Side-chain changes in a nanobody directed at a Peribacillus DUF2225 protein

The site on this DUF2225 domain-containing protein from Peribacillus posed a problem of mixed chemistry. Its largely helical surface set nonpolar side chains among lysine, arginine, glutamate and glutamine, so a binder had to cover the former without stranding the latter away from water or a partner. All structures and outcomes described here came from computation, and none was measured.

The target sequence, possibly a single domain of the protein, was: MEIIMEKVSSQSIPHHFSKERSIKDAINTYMLASYCGALKKEKHIILAGICLRIAWLYRINQTKEQEERFLKFALKEYEASYSTGDFSGTQVSETKILYLAGDISRRIGNEKAAIKYFSLVFERQKNAREASIIQMARDRFQELKQKHETSHPMLLH

The starting binder, a nanobody (VHH) of 116 residues, was: QVQLVESGGGLVQPRGSLRLSCAASGFTISGTLMSWYRQAPGKEREMVSTIYDGLDYTNYSDSVKGRFTISRDNAKNTVYLHMNSLKPEDTAVYYCNAILANGDPWGQGTQVTVSS

Computed backbone of the complex, before any changes:
């Protein structure tokens, strides 16, 4: 989702050093930022973004257990941001938070939560300014639908 | 041609009941996320209920939870909204919506009026 979009833009990956070393240095930097942010009681929307970045770095470094752990942390922080409204006055919209929560839920295997969040994004269909976010949610939902159709629980007769 | 046609709206007394129907043509409601929305005068359109049979998923807005029930009949290619314990604030035009791969069709709507 947002990690995938950032992966398409390789501009966020350092070069001139060992790729593995540079990724580990970036992880350590963001881990420190998440720890300091938690101590300062930073806004949930900020902590969510940090956790999502850490998950993306673990994905690049092929560390699946840590990627999933930080996807779960990011989801909790996005949900807290949505319920408290602390994203107000930032560049992150309510619709984007709902989309991110849905896509993270899909990635960690919680398909019911993903459908719930994508359904809430679809409620925003009246908001033409966010048509691209609605389209991304539609695409992810169709992927879930296709997955269900190919894993039908009934056997052929 | 994809089409959604709502019916079953009308005038009803408070605490009354009403059943709305959304007949779909041009696609199969089985495996499709289907929703009911409503729009009261001077207000924005809001989600009322959603159904998706792929995960036996249903959802309701807090304002209708416990009073409204969404269901489907795949043989008739129709989605229903059974509305109980109706209140004046339920007065709105009710719309049916489907999420398809290349579009989100809407019906023309059916008026529900709950007398005050």
């Amino acid at each position: 989702m947002e990690i995938i979009m950032e992966k398409v833009s390789s501009q966020s990956i350092p070069h001139h050093f060992s790729k593995e070393r540079s990724i580990k240095d970036a992880i350590n930097t963001y881990m420190l930022a998440s720890y300091c942010g938690a101590l300062k009681k930073e806004k949930h929307i900020i902590l969510a973004g940090i956790c999502l970045r850490i998950a993306w770095l673990y994905r690049i470094n092929q560390t699946k257990e840590q990627e999933e752990r930080f996807l779960k942390f990011a989801l909790k922080e996005y949900e807290a941001s949505y319920s408290t409204g602390d994203f107000s006055g930032t560049q992150v919209s309510e619709t984007k938070i709902l989309y991110l929560a849905g896509d993270i839920s899909r990635r960690i295997g919680n398909e019911k939560a993903a459908i719930k969040y994508f359904s809430l994004v679809f409620e925003r269909q009246k908001n033409a300014r966010e048509a691209s976010i609605i389209q991304m949610a539609r695409d992810r939902f169709q992927e879930l639908k296709q997955k269900h159709e190919t894993s039908h629980p009934m056997l052929l007769h | 041609q994809v089409q959604l046609v709502e019916s079953g709206g009308g005038l009803v007394q408070p605490r009354g009941s009403l059943r709305l129907s959304c007949a779909a043509s041009g696609f199969t409601i089985s495996g499709t996320l289907m929703s009911w929305y409503r729009q009261a005068p001077g207000k924005e359109r809001e989600m009322v209920s959603t159904i998706y049979d792929g995960l036996d998923y249903t959802n309701y807005s807090d304002s209708v939870k416990g009073r409204f029930t969404i269901s489907r009949d795949n043989a008739k290619n129709t989605v229903y909204l059974h509305m109980n314990s109706l209140k004046p604030e339920d007065t709105a035009v009710y719309y049916c919506n489907a999420i398809l791969a290349n579009g989100d069709p809407w019906g023309q709507g059916t008026q529900v009026t709950v007398s005050s």

Numbering runs sequentially along each chain and follows no antibody scheme. In the starting model, the binder's Leu33 in CDR1, Tyr52 in CDR2 and Ile99 in CDR3 covered a nonpolar patch formed by the target's Ile115, Phe122 and Phe141. Binder framework residues, including Tyr37 and Trp106, met the target's stretch from Glu123 to Lys126. Each trial altered the running best, initially this design, and was compared with it.

1. Leucine in place of Ile99 and glutamate in place of Asp104, both in CDR3, were together predicted to be severely damaging. Ile99 had rested on the target's Phe122, while Asp104 had lain against Gln125 and formed a salt bridge with Arg138. The variant could not be placed reliably on the target. Shifted branching or a longer acid might have spoiled the fit, but the two were not separated.

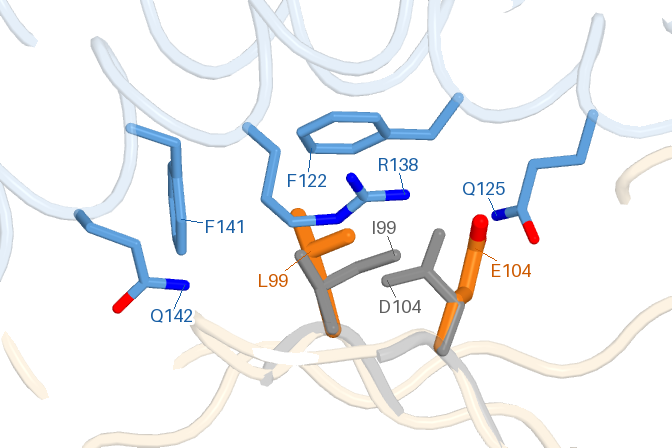
Leucine at 99 and glutamate at 104, overlaid on the earlier pose near target Phe122, Gln125 and Arg138, with old side chains gray, new ones orange and target residues blue. Dashes in these pictures mark polar contacts in a single prediction; the description keeps to bonds found in a majority of the models.

2. With phenylalanine in place of Leu33 in CDR1, the modelled interface deteriorated sharply. Leucine had packed against the target's Phe141, and no credible binding arrangement emerged without it. Although aromatic rings often pack well together, this position probably lacked room for a broad, rigid one.

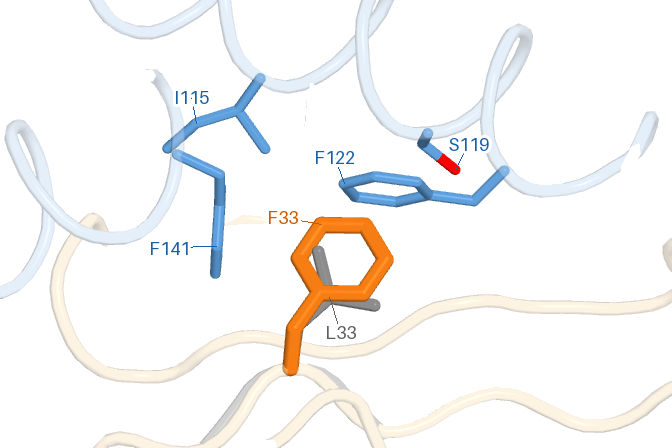
Phenylalanine at 33, overlaid on the earlier pose beside target Phe122 and Phe141.

3. Serine in place of Asp104 in CDR3 was predicted to be advantageous. The salt bridge to the target's Arg138 gave way to hydrogen bonds with both Arg138 and Gln125. The binder's Ile99 also came to rest on Arg138, and its Ala101 gained a backbone hydrogen bond to the target's Gln135. A small, neutral hydroxyl may have let the loop settle closer while costing less to strip of water. Ser104 entered the running best.

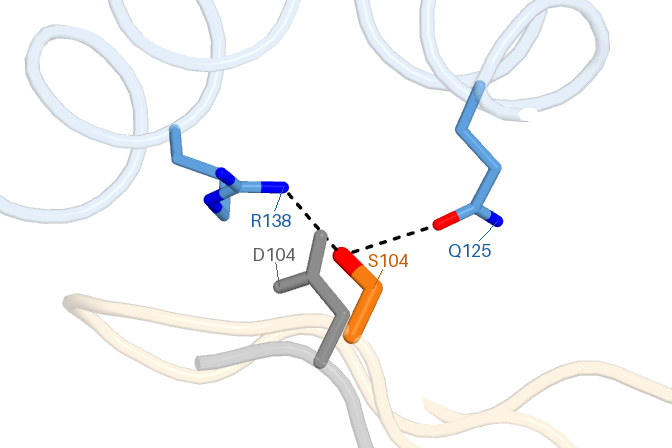
Serine in place of Asp104, with target Gln125 and Arg138.

4. A variant with threonine in place of Asn97 and glutamate in place of Gly103, both in CDR3, scored below the running best. Before and after, position 97 only grazed the target's Gln125 and position 103 its Arg138. The new acid thus found no salt bridge, but the contacts did not otherwise explain the decline.

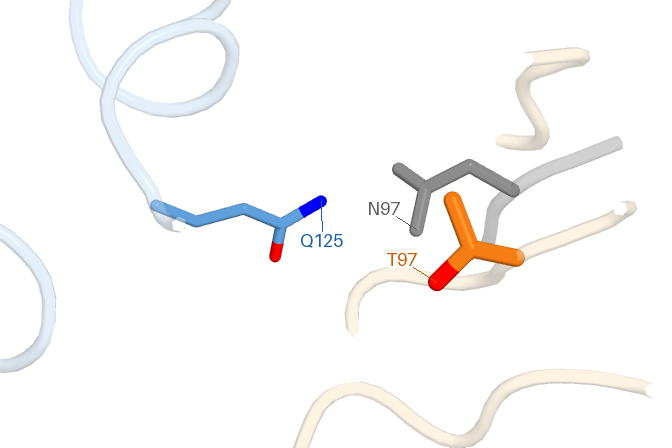
Threonine in place of Asn97, with target Gln125.

5. Arginine in place of Ala101 in CDR3 was predicted to be highly damaging. Alanine had sat against the target's Gln142, its backbone hydrogen-bonded to Gln135, whereas the variant had no dependable pose. A long, positive side chain may have been hard to accommodate in a loop passing the target's Arg138.

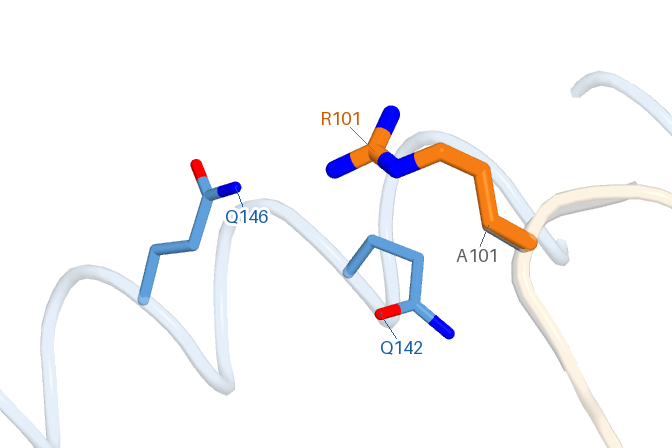
Arginine in place of Ala101, with target Gln142 and Gln146.

6. Aspartate in place of Asn102 in CDR3 was predicted to be tolerated, scoring about level with the running best. Neither residue made lasting contact with the target, so the added charge presumably stayed in water. Asn102 was retained.

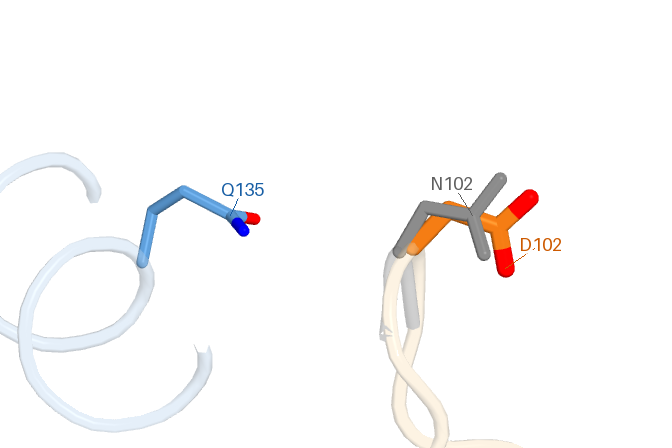
Aspartate in place of Asn102, with target Gln135.

7. Arginine in place of Leu33 in CDR1 scored far below the running best. The leucine's contact with the target's Phe141 was replaced by no trustworthy arrangement. Burying a charge against a nonpolar patch is costly, and the result with phenylalanine suggested that bulk was also unwelcome here.

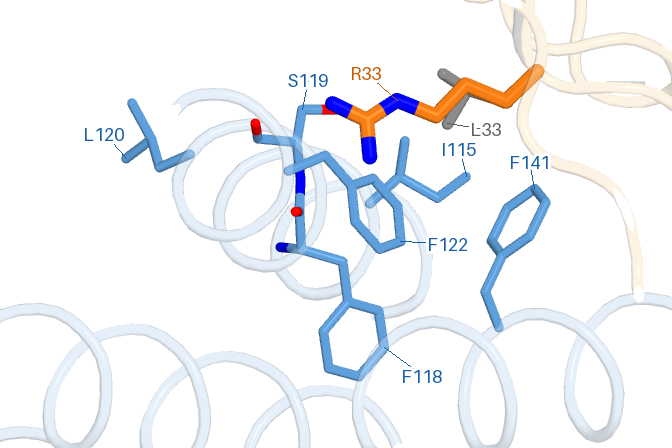
Arginine at 33, overlaid on the earlier pose near target Ser119, Phe122 and Phe141.

8. When proline stood in place of Leu100 in CDR3, the modelled interface deteriorated. Leucine had only brushed the target's Arg138 and Gln142, whereas proline packed on Phe122 and Arg138. The binder shifted, however, and its Leu55, Ile99 and Ala101 lost their respective contacts with the target's Ile115, Arg138 and Gln135. Proline's constrained backbone probably reshaped the loop, buying local packing at a wider cost.

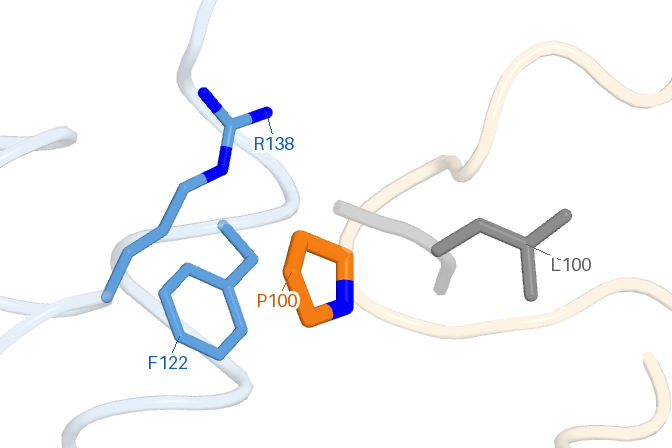
Proline in place of Leu100 beside target Phe122 and Arg138, with the old binder overlaid on the new pose.

9. Aspartate in place of Tyr52 in CDR2, with leucine in place of Ala101 in CDR3, was predicted to be severely damaging. Tyr52 had spanned the target's Ile115 and Phe141, and Ala101 had met Gln135 and Gln142. The variant's placement was uncertain. A short acid would cover nonpolar residues poorly, but the added bulk at 101 could equally have contributed.

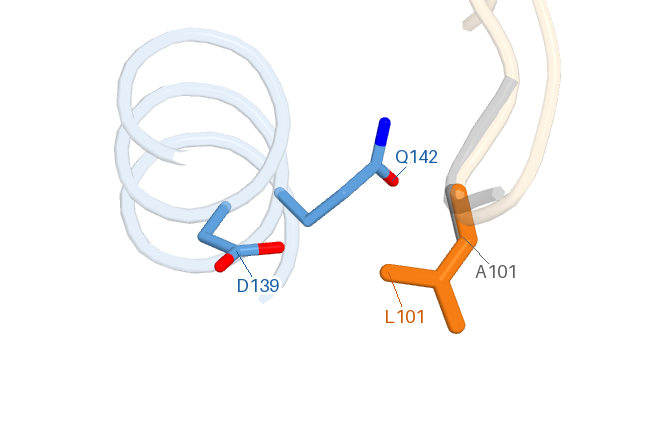
Leucine at 101, overlaid on the earlier pose near target Asp139 and Gln142.

10. Asparagine in place of Thr50 and threonine in place of Gly54, both in CDR2, scored below the running best. Marginal contacts had become firmer, with Asn50 hydrogen-bonding to the target's Ser119 and Thr54 packing on His148. These gains did not account for the result; losing glycine's backbone freedom was one possible, untested cost.

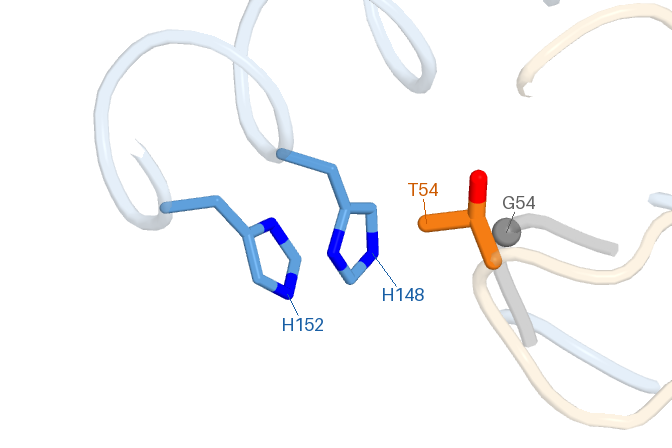
Threonine in place of Gly54, with target His148 and His152.

11. The modelled interface deteriorated greatly with threonine in place of Ser104 in CDR3. Serine had hydrogen-bonded to the target's Gln125 and Arg138, but no convincing pose was found for the variant. Since the hydroxyl remained, the extra methyl group was the likely difficulty, whether through crowding or through its effect on the backbone.

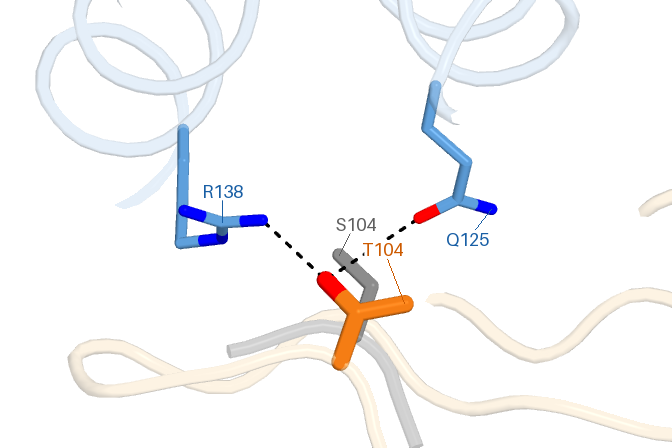
Threonine in place of Ser104, with target Gln125 and Arg138.

12. Methionine in place of Ile99 and threonine in place of Gly103, both in CDR3, together scored above the running best. Methionine kept the packing on the target's Phe122 and Arg138, reached Phe141 as well, and made a backbone hydrogen bond to Gln142. Thr103, like glycine, scarcely met Arg138, and the binder's Glu44 lost its salt bridge to the target's Lys126. The contacts pointed toward methionine's longer, flexible chain, although this trial could not apportion the credit. Both changes were carried forward.

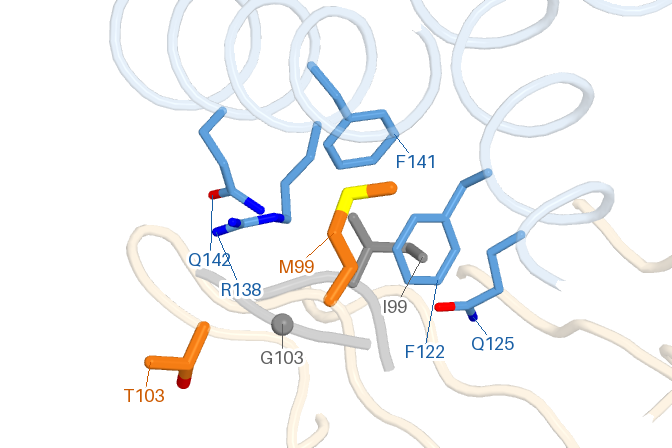
Methionine at 99 and threonine at 103, with target Phe122, Arg138, Phe141 and Gln142.

13. Arginine in place of Ala101, now in this altered CDR3, was predicted to be damaging. Alanine's packing on the target's Gln142 gave way to glancing contacts with Gln135, Arg138 and Gln142. The penalty was milder than in trial 5, but the large side chain again seemed to find no useful partner.

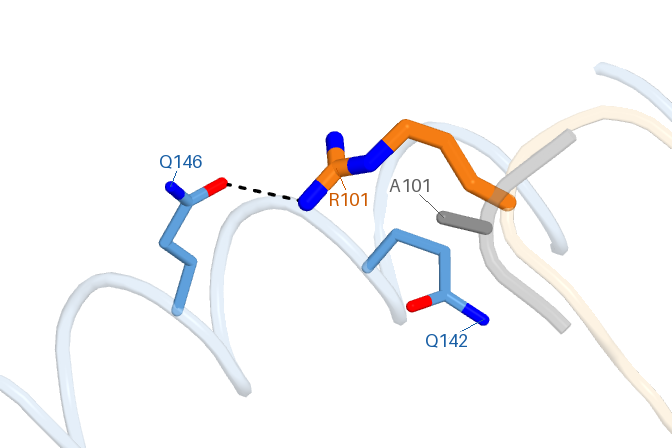
Arginine in place of Ala101, with target Gln142 and Gln146.

14. With valine in place of Leu55 in CDR2, the modelled interface improved. Valine preserved the packing on the target's Lys112 and Ile115 and added Lys116, perhaps because a shorter side chain nestled closer to the helix and the hydrocarbon stems of its lysines. In the binder's framework, Tyr37 and Arg45 gained packing on the target's Lys126, although this brought like charges together at Arg45, and Tyr37 lost a hydrogen bond to the backbone of Phe122. Val55 joined the running best.

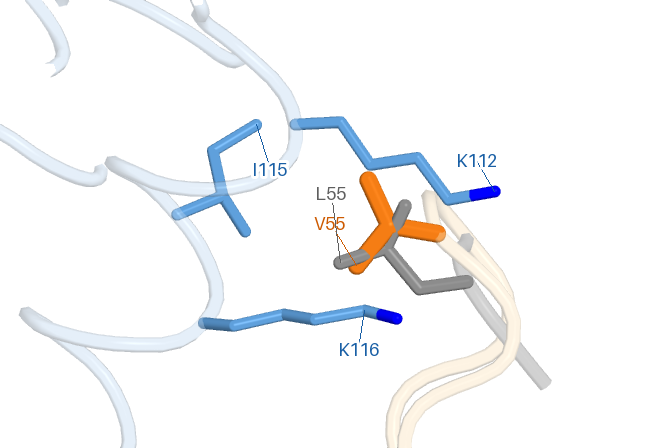
Valine in place of Leu55, with target Lys112, Ile115 and Lys116.

15. Isoleucine in place of Met99, a reversion in CDR3, scored below the running best. It still met the target's Phe122 and Arg138 but no longer Phe141. The binder's Leu33 lost its packing on Ser119 and Phe122, and its Tyr37 a hydrogen bond to the Glu123 backbone; new CDR2 contacts with the target's Glu111, Ile115 and Lys145 did not compensate. Because Thr103 remained, this trial isolated a benefit of methionine, plausibly its reach across both phenylalanines.

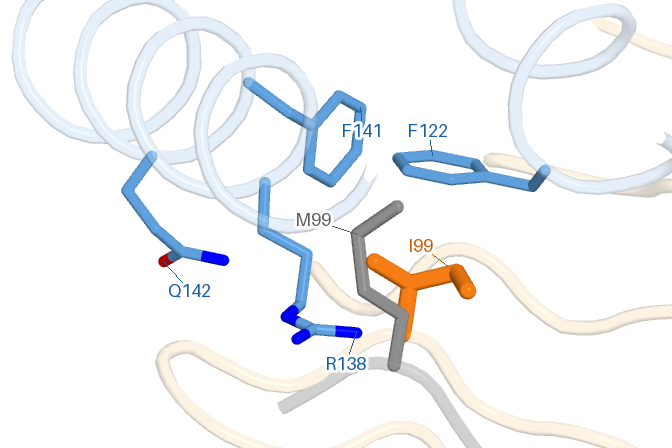
Isoleucine in place of Met99, with target Phe122, Arg138 and Phe141.

16. Glutamine in place of Asn59 in CDR2 and aspartate in place of Asn97 in CDR3 were jointly predicted to be very damaging. The asparagines had hydrogen-bonded to the target's Glu123 and Gln125, respectively, and the variant could not be positioned with confidence. Lengthening one amide could have misaligned it, while the acid removed a side-chain donor and added charge. Either might have been responsible.

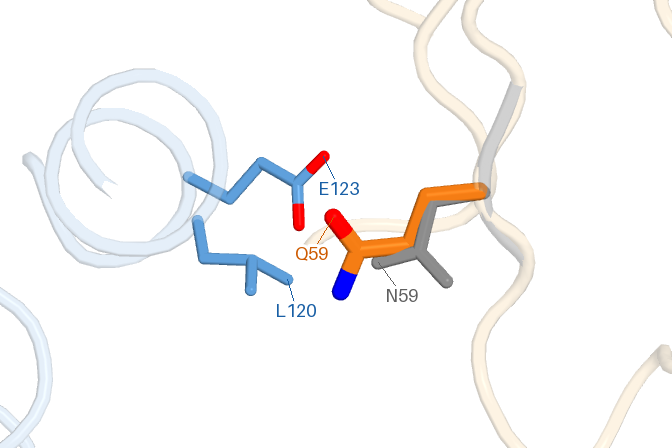
Glutamine at 59, overlaid on the earlier pose near target Leu120 and Glu123.

17. With tyrosine in place of Leu100 and valine in place of Ser104, both in CDR3, the modelled interface deteriorated severely. Leu100 had lain lightly on the target's Arg138 and Gln142, and Ser104 by now packed against Phe122. No reliable complex resulted. Valine shares threonine's branched shape, suggesting a repeat of trial 11, although tyrosine's part remained unknown.

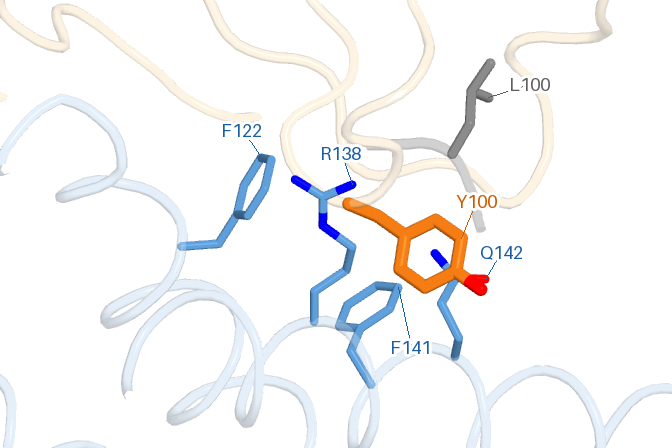
Tyrosine at 100, overlaid on the earlier pose near target Arg138, Phe141 and Gln142.

18. Isoleucine in place of Tyr57 in CDR2, combined with glutamine in place of Ser104 in CDR3, scored far below the running best. Tyr57 had lain along the target's Lys116, Ser119 and Glu123, hydrogen-bonding to the last, and Ser104 had touched Phe122. The variant's pose was left unresolved. Losing the ring and its hydroxyl, or enlarging position 104, could each have explained this.

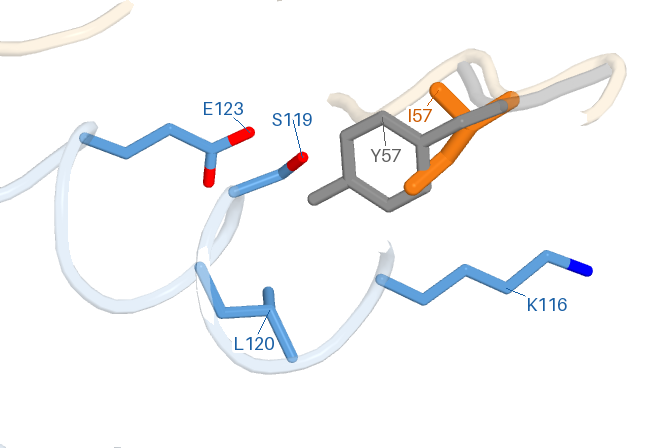
Isoleucine at 57, overlaid on the earlier pose near target Lys116, Ser119 and Glu123.

The best design overall was that of trial 14, which carried Val55, Met99, Thr103 and Ser104. It scored far above the starting design, and its interface was predicted with confidence.

Its sequence was: QVQLVESGGGLVQPRGSLRLSCAASGFTISGTLMSWYRQAPGKEREMVSTIYDGVDYTNYSDSVKGRFTISRDNAKNTVYLHMNSLKPEDTAVYYCNAMLANTSPWGQGTQVTVSS

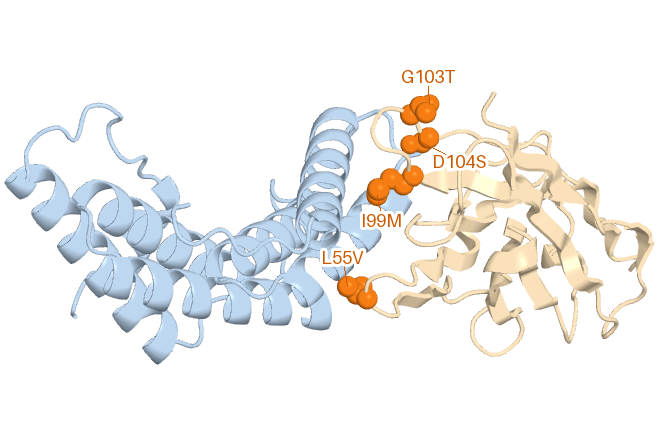
The final complex, with the target pale blue, the binder pale orange and side chains that differ from the start as orange spheres.

The predictions favored close-fitting nonpolar cover for the target's Ile115, Phe122 and Phe141. The binder supplied this through leucine at 33, flexible methionine at 99 and tyrosine at 52, with compact valine at 55 against the neighboring lysines. Around that core, neutral hydrogen-bonding side chains served the target's polar residues: the binder's Thr50, Tyr57 and Asn59 met Glu123, and its Tyr37 and Asn97 met Gln125, although these residues and Tyr52 were never varied singly. Small side chains were preferred in part of CDR3, with serine at 104 outranking even a salt-bridging aspartate, and alanine at 101 outranking arginine. The predictions argued against phenylalanine or arginine at 33, proline at 100, and threonine, or probably anything bulkier, at 104. Added contacts were no guarantee of stronger predicted binding, particularly when they came at the expense of packing elsewhere.